User: What chemical problem does this site on a fungal beta-glucosidase pose for an 86-residue minibinder?

Target: MNITPRYEFGFGLSYTAFELGNGGKVEASSLSNNSLSAKPNPDVKVEVGGHPELWEDVAIVTARVSNVGKVAGHTVPQLYVSFPSSTPRGTPIRVLRGFERVYLAAGETAEVSFRLKRRDVSYWDSDDQAWVVPEGVFTFNVGFSSRDLRGQGELKLR

Starting binder: MTETYYVDLAVKMDDEGIFVVVDAPDVDTSFIRAPSPEDLPESVTVEIEDDDGEIVEVTIPKESFLEVLRRAKNSGSGQVVTSIER

In silico complex, binder last:
């Protein structure tokens, strides 16, 4: 129980029905002109907070969200990233990496986009003491909660 | 004995305020919305089921959400590593 409620908990849950449009298709594409390097540029000084390349956008994931119910409402589509099987054991299988909050009228569809930073697709390699983008195929899941995943897409960043 | 748990967060701030999403293993996603960072609760508690099926409470301080915003400006994600003493 909150002593001084200054916030809303759980608000944004919907009284209408939402779906991923286009058959649940989730599209992912690289924002890099070239295949992503495994590690950030070693010639750049590492700053407090980490290597600056970690915070650069490297991929974008898009999905369509439709209000298939009879009333307008908000929904919070979320993006979960699954790392390639090549990723070292102990790396979380599926991690939250983004969300969007959208308001849709009944019958309305909107496109949502999730931009991913290099850090979002990297794991920490303790042997190399570095953030590493794994080789192989990432899976991007979009849903309305971690227990309600509605569609997925794939992307190979290196 | 110290046990370590990982909790994912995502934070977004815009003209309508600040919105926080928290996710952890075996727990459905939690949502918090406030008019401003000052209005966020000082901490958020998430219950995680350990390997033995017991519930472990993980407390995420408000500073963790604010740190994500400082690095990513208006939106970003992060992970909190927390330890529970026995």
């Amino acid at each position: 129980m909150n002593i001084t409620p200054r916030y809303e908990f759980g608000f944004g849950l919907s009284y209408t029905a939402f779906e991923l449009g286009n058959g649940g298709k989730v599209e992912a594409s690289s924002l890099s002109n070239n295949s992503l390097s495994a590690k950030p540029n070693p010639d750049v000084k590492v700053e407090v907070g980490g290597h600056p390349e970690l915070w650069e956008d490297v991929a974008i994931v898009t999905a369509r969200v439709s209000n298939v119910g009879k009333v307008a409402g908000h929904t919070v589509p979320q993006l979960y990233v699954s790392f390639p099987s090549s990723t070292p054991r102990g790396t979380p299988i599926r991690v939250l990496r983004g969300f969007e909050r959208v308001y849709l009228a009944a019958g309305e569809t909107a496109e949502v986009s999730f931009r991913l930073k290099r850090r979002d697709v990297s794991y920490w390699d303790s042997d190399d003491q570095a953030w590493v983008v794994p080789e192989g195929v990432f899976t991007f899941n979009v849903g309305f909660s971690s227990r309600d995943l509605r569609g997925q897409g794939e992307l190979k960043l290196r | 004995m110290t046990e370590t748990y990982y909790v994912d967060l995502a934070v977004k701030m815009d003209d309508e305020g600040i919105f926080v999403v928290v996710d952890a293993p075996d727990v459905d996603t939690s949502f918090i919305r406030a008019p401003s960072p000052e209005d966020l609760p000082e901490s958020v508690t998430v219950e995680i089921e350990d390997d033995d099926g017991e519930i472990v409470e993980v407390t995420i301080p408000k500073e963790s959400f604010l740190e994500v915003l400082r690095r990513a400006k208006n939106s970003g994600s992060g992970q909190v590593v927390t330890s529970i003493e026995r």

Reply: The site mixes hydrophobic side chains, including L96 and F99, with charged ones such as E100, R101 and R147. A binder has to cover the former without stranding the latter. All structures and binding changes here are computed, and none is measured.

User: I'll name mutations on the binder and their contacts on the target. What about E16D/S77M? E16 forms a salt bridge with R101, while S77 touches R97 and hydrogen-bonds to D120.

Reply: The pair is predicted to be harmful, and no reliable pose emerges. Aspartate may fall short of R101, and methionine lacks serine's hydroxyl.

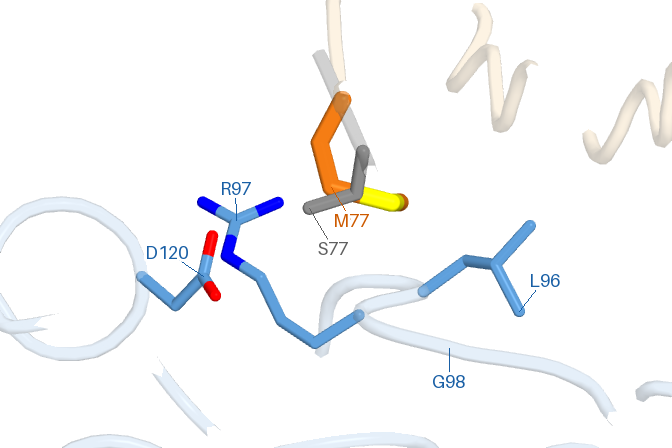
S77M near target R97 and D120, with old side chains gray, new ones orange and target residues blue. These views use one predicted model apiece and draw its polar contacts as dashes; only those that persist from model to model count as bonds in the text.

User: And V21P/D23S/P41E? V21 rests on L96 and F99, D23 touches Y80 and L96 and bonds to S146, and P41 meets Y7.

Reply: Predicted affinity decreases sharply, with no dependable pose. Proline may disrupt the binder's second strand.

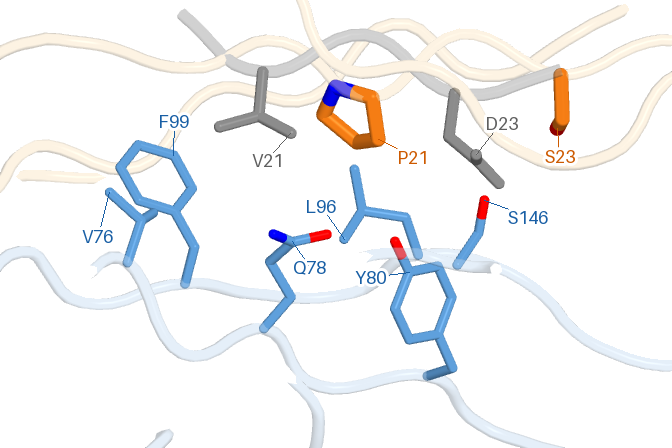
V21P/D23S overlaid on the earlier pose, near target Y80, L96, F99 and S146.

User: What about F19Y/F31S? F19 lies against F99 and R101. F31 touches V76 and Q78 and pairs its backbone with G10.

Reply: They are predicted to be harmless. Y19 adds a hydrogen bond to R101, and S31 bonds to the backbone of G10 and F11, perhaps offsetting the lost ring and hydrogen bonds lost elsewhere.

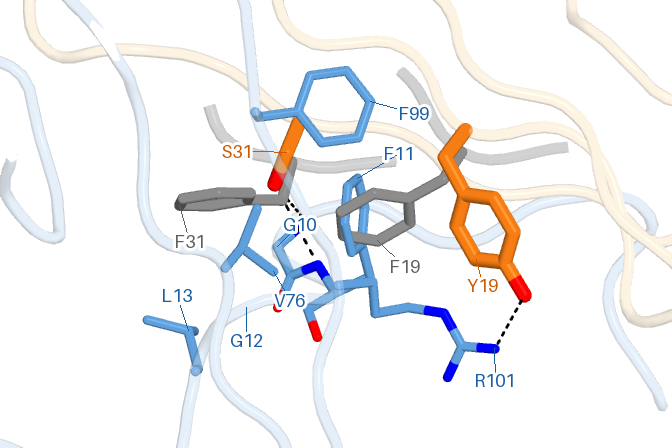
F19Y/F31S beside target G10, F11, F99 and R101.

User: F31I/I32L/R33L changes F31 again, along with I32, which touches Y7 and F9, and R33, which pairs its backbone with E8 and sits near the positive R101.

Reply: This design is predicted to bind more weakly. The pose shifts and the backbone bonds to target G10 and E8 disappear, suggesting that the strand loses its alignment.

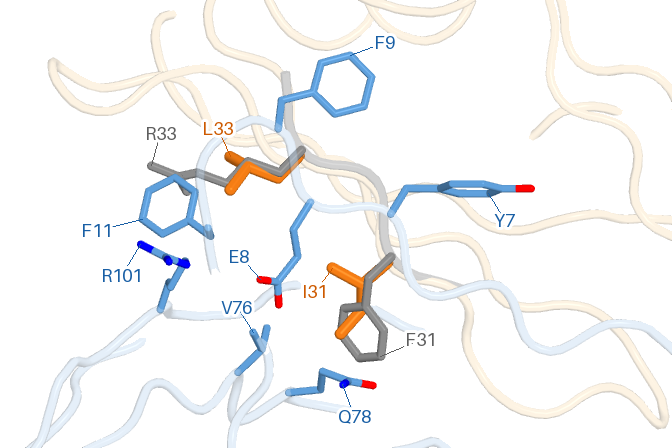
F31I/R33L near target E8, F11, V76 and R101.

User: How about V21A/F31Y, at the contacts with L96 and F99 and with G10, V76 and Q78?

Reply: Predicted affinity holds about steady. In a shifted pose, A21 reaches only F99, while Y31 trades its bond to G10 for one to Q78, which may compensate.

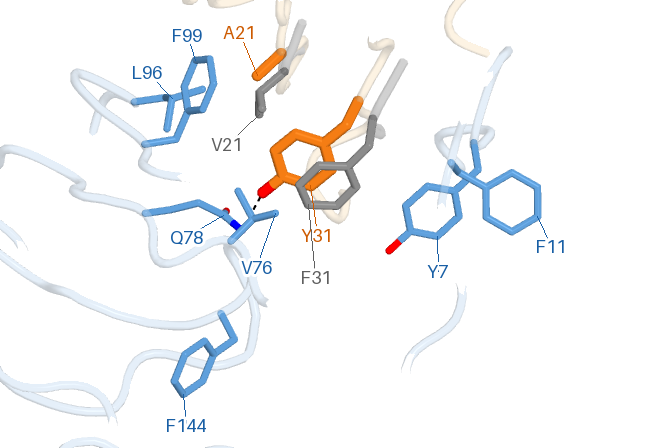
V21A/F31Y among target V76, Q78, L96 and F99.

User: And D23W/T29L? D23 bonds to S146, and T29 to Q78, Y80 and S146.

Reply: These are predicted to be harmful, and the pose is uncertain. Leucine cannot make threonine's side-chain hydrogen bonds, and tryptophan may be too bulky.

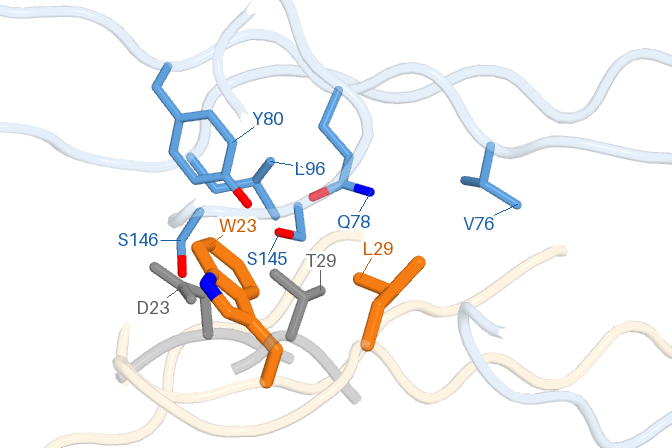
D23W/T29L near target Q78, Y80, L96 and S146.

User: What happens with V21E/A34Y? V21 covers L96 and F99, and A34 touches Y7.

Reply: The design is predicted to bind much more weakly, without a trustworthy pose. Burying a charge against hydrophobic residues is a plausible cost, though Y34 may contribute.

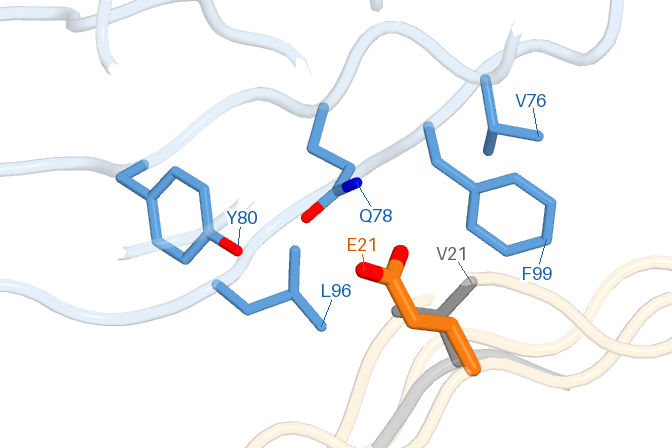
V21E overlaid on the earlier pose, near target L96 and F99.

User: And V21L/D26H/R71L? Besides V21 on L96 and F99, D26 grazes R147 and R71 rests on W55.

Reply: Predicted affinity increases, making this the running best. L21 extends to Q78, L71 touches G49 as well as W55, and H26 makes no stable contact. Fuller hydrophobic packing is the likely reason, although no mutation is isolated.

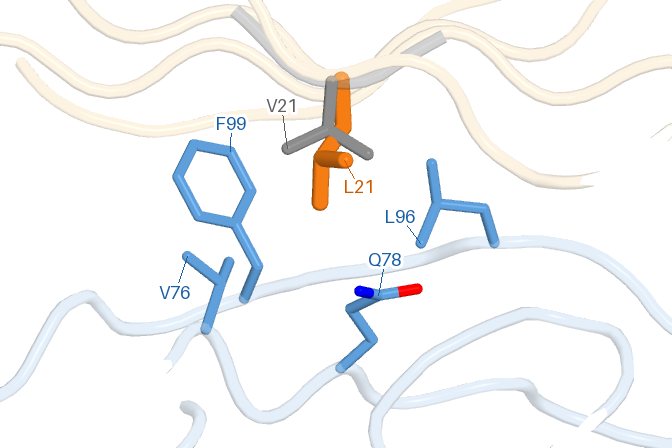
V21L among target V76, Q78, L96 and F99.

User: From there, what about K12M/I32L? K12 lies on F99 and forms a salt bridge with E100, and I32 touches Y7 and F9.

Reply: The pair is predicted to be very harmful, with no convincing pose. Methionine forfeits the salt bridge, but I32L also appears in an earlier weakened design, so either may matter.

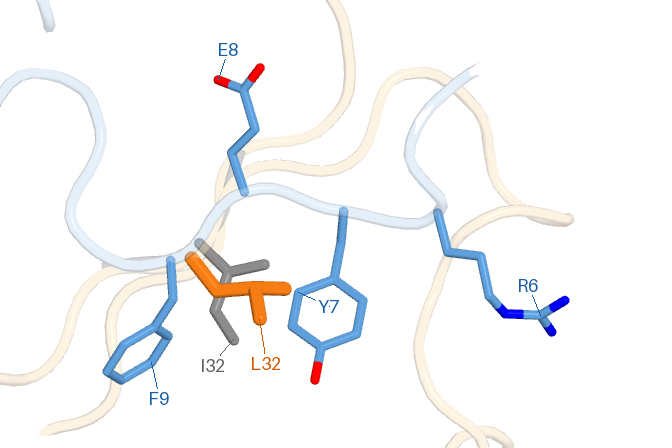
I32L beside target Y7 and F9.

User: And T29V/S30D/P41E? T29 bonds to Q78, Y80 and S146, S30 touches F9, and P41 touches Y7.

Reply: Predicted affinity decreases steeply, and the pose is unresolved. The lost hydroxyl or new charges beside aromatic rings could be responsible.

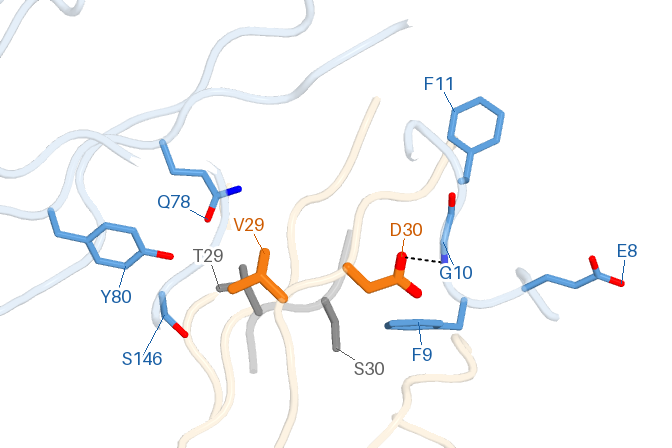
T29V/S30D near target F9, Q78, Y80 and S146.

User: What about E16S/D28Y? E16 pairs with R101, while D28 touches F11 and bonds to S145 and the R147 backbone.

Reply: Binding is predicted to be far weaker, and no pose is reliable. Both mutations remove acids near target arginines, probably costing electrostatic attraction.

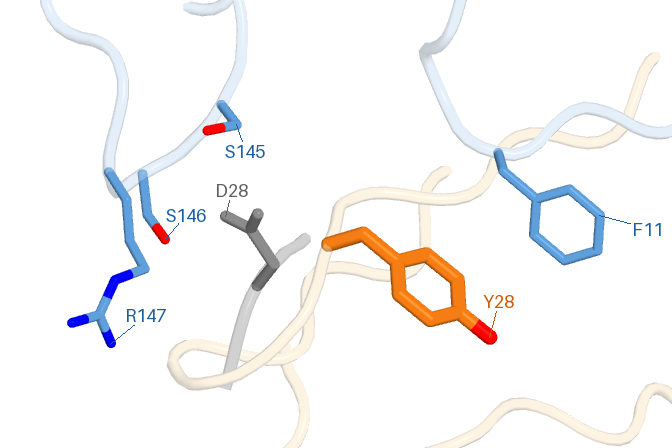
D28Y beside target F11, S145, S146 and R147.

User: And L21Q/R33F? L21 contacts Q78, L96 and F99, and R33 now forms a salt bridge with E8, still near R101.

Reply: This is predicted to be strongly harmful, with the binder's placement uncertain. Polar glutamine likely suits the hydrophobic patch poorly, and phenylalanine cannot keep the salt bridge.

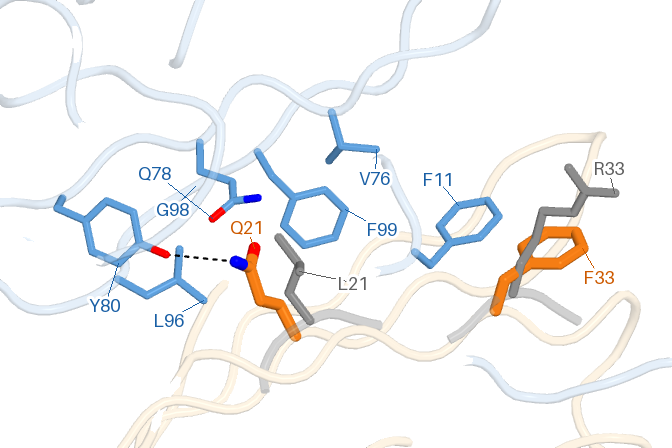
L21Q/R33F near target F11, Q78, L96 and F99.

User: How does D23Y/A72G fare? D23 touches L96 and bonds to S146, and A72 rests on K117.

Reply: It is predicted to bind more tightly and becomes the running best. Y23 lies against Y80, L96 and S146, while G72 only brushes K117. Binder Y6 also gains P92, and binder D8 regains a bond to the L96 backbone. The ring plausibly covers this surface better than aspartate does.

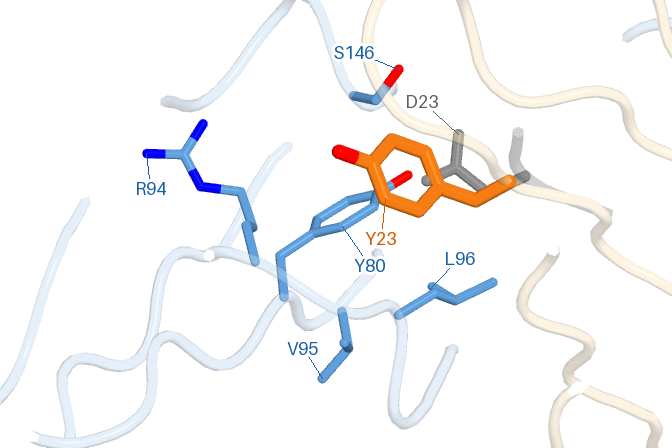
D23Y against target Y80, L96 and S146.

User: And Y23F/D28S? Y23 has those ring contacts, and D28 bonds to S145 and S146 and touches R147.

Reply: Predicted affinity decreases. F23 keeps the same partners, but S28 scarcely reaches R147, and neighboring binder residues lose backbone bonds to S146 and R147. That points toward D28S without isolating it.

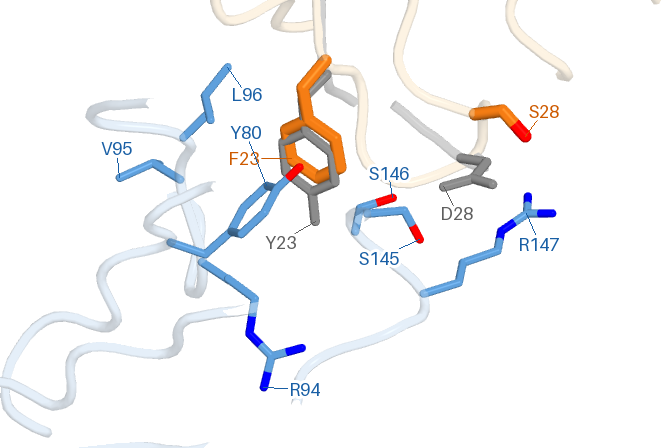
Y23F/D28S near target Y80, L96, S146 and R147.

User: What about T29V/P41E? T29 now bonds to Y80 and S146, and P41 still touches Y7.

Reply: The pair is predicted to be harmless. The pose shifts, leaving V29 with glancing contacts and E41 with no steady ones. New salt bridges, from binder D14 to target R101 and binder D28 to target R147, may compensate. This casts suspicion on S30D in the earlier triple, though the background differs.

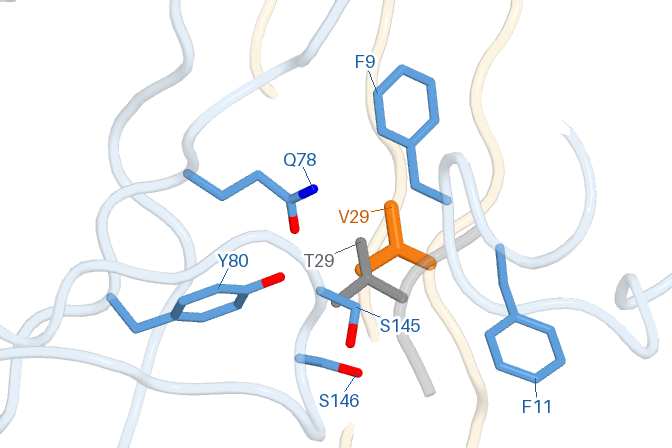
T29V near target Q78, Y80 and S146.

User: And L9Y/R33N? L9 grazes L96. R33 holds E8 through backbone pairing and a salt bridge, close to R101.

Reply: This design is predicted to bind much more tightly and becomes the running best. Y9 only skims L96, and N33 only skims Y7. Elsewhere, binder D28 forms a salt bridge with target R147, F31 meets target F99, and S77 bonds to target R119. Relieving repulsion from R101 may help, but the weakened designs with R33L and R33F also remove that charge, so the contacts leave the gain partly unexplained.

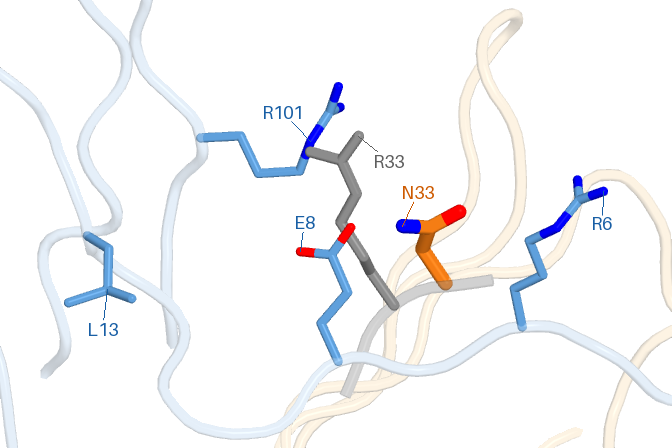
R33N near target E8 and R101.

User: Which design is best overall?

Reply: That one, carrying L9Y/V21L/D23Y/D26H/R33N/R71L/A72G. Its modelled interface is confident, and its predicted affinity is far above the start's.

Final binder: MTETYYVDYAVKMDDEGIFVLVYAPHVDTSFINAPSPEDLPESVTVEIEDDDGEIVEVTIPKESFLEVLRLGKNSGSGQVVTSIER

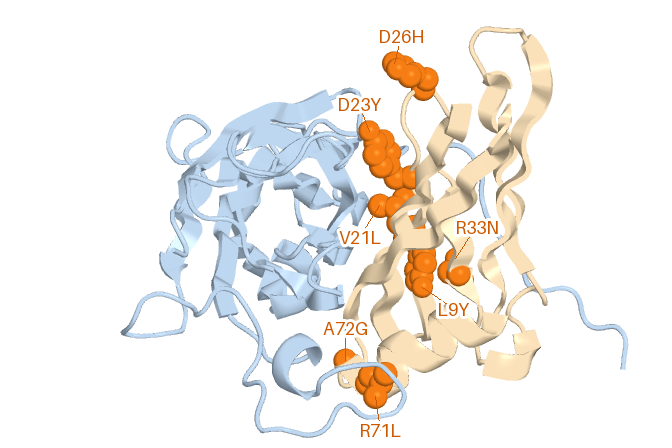
The final complex, target pale blue and binder pale orange, with changed side chains as orange spheres.

User: What does this target want from a binder?

Reply: The predictions favor a hydrophobic center, with binder A10, F19, L21, Y23 and F31 covering target Y80, L96 and F99. A second patch places binder V68 and L71 on target W55.

Around these, they favor complementary charges: binder D8 with target R97, K12 with E100, D14 and E16 with R101, and D28 with R147. Binder S77 supplies a small polar partner for target D120, and the best design has a neutral, polar residue at binder position 33.

They disfavor proline or polar side chains at binder position 21, loss of the charges at 12, 16 and 28, and possibly I32L and S30D. Because every design changes several residues at once, these preferences remain inferences.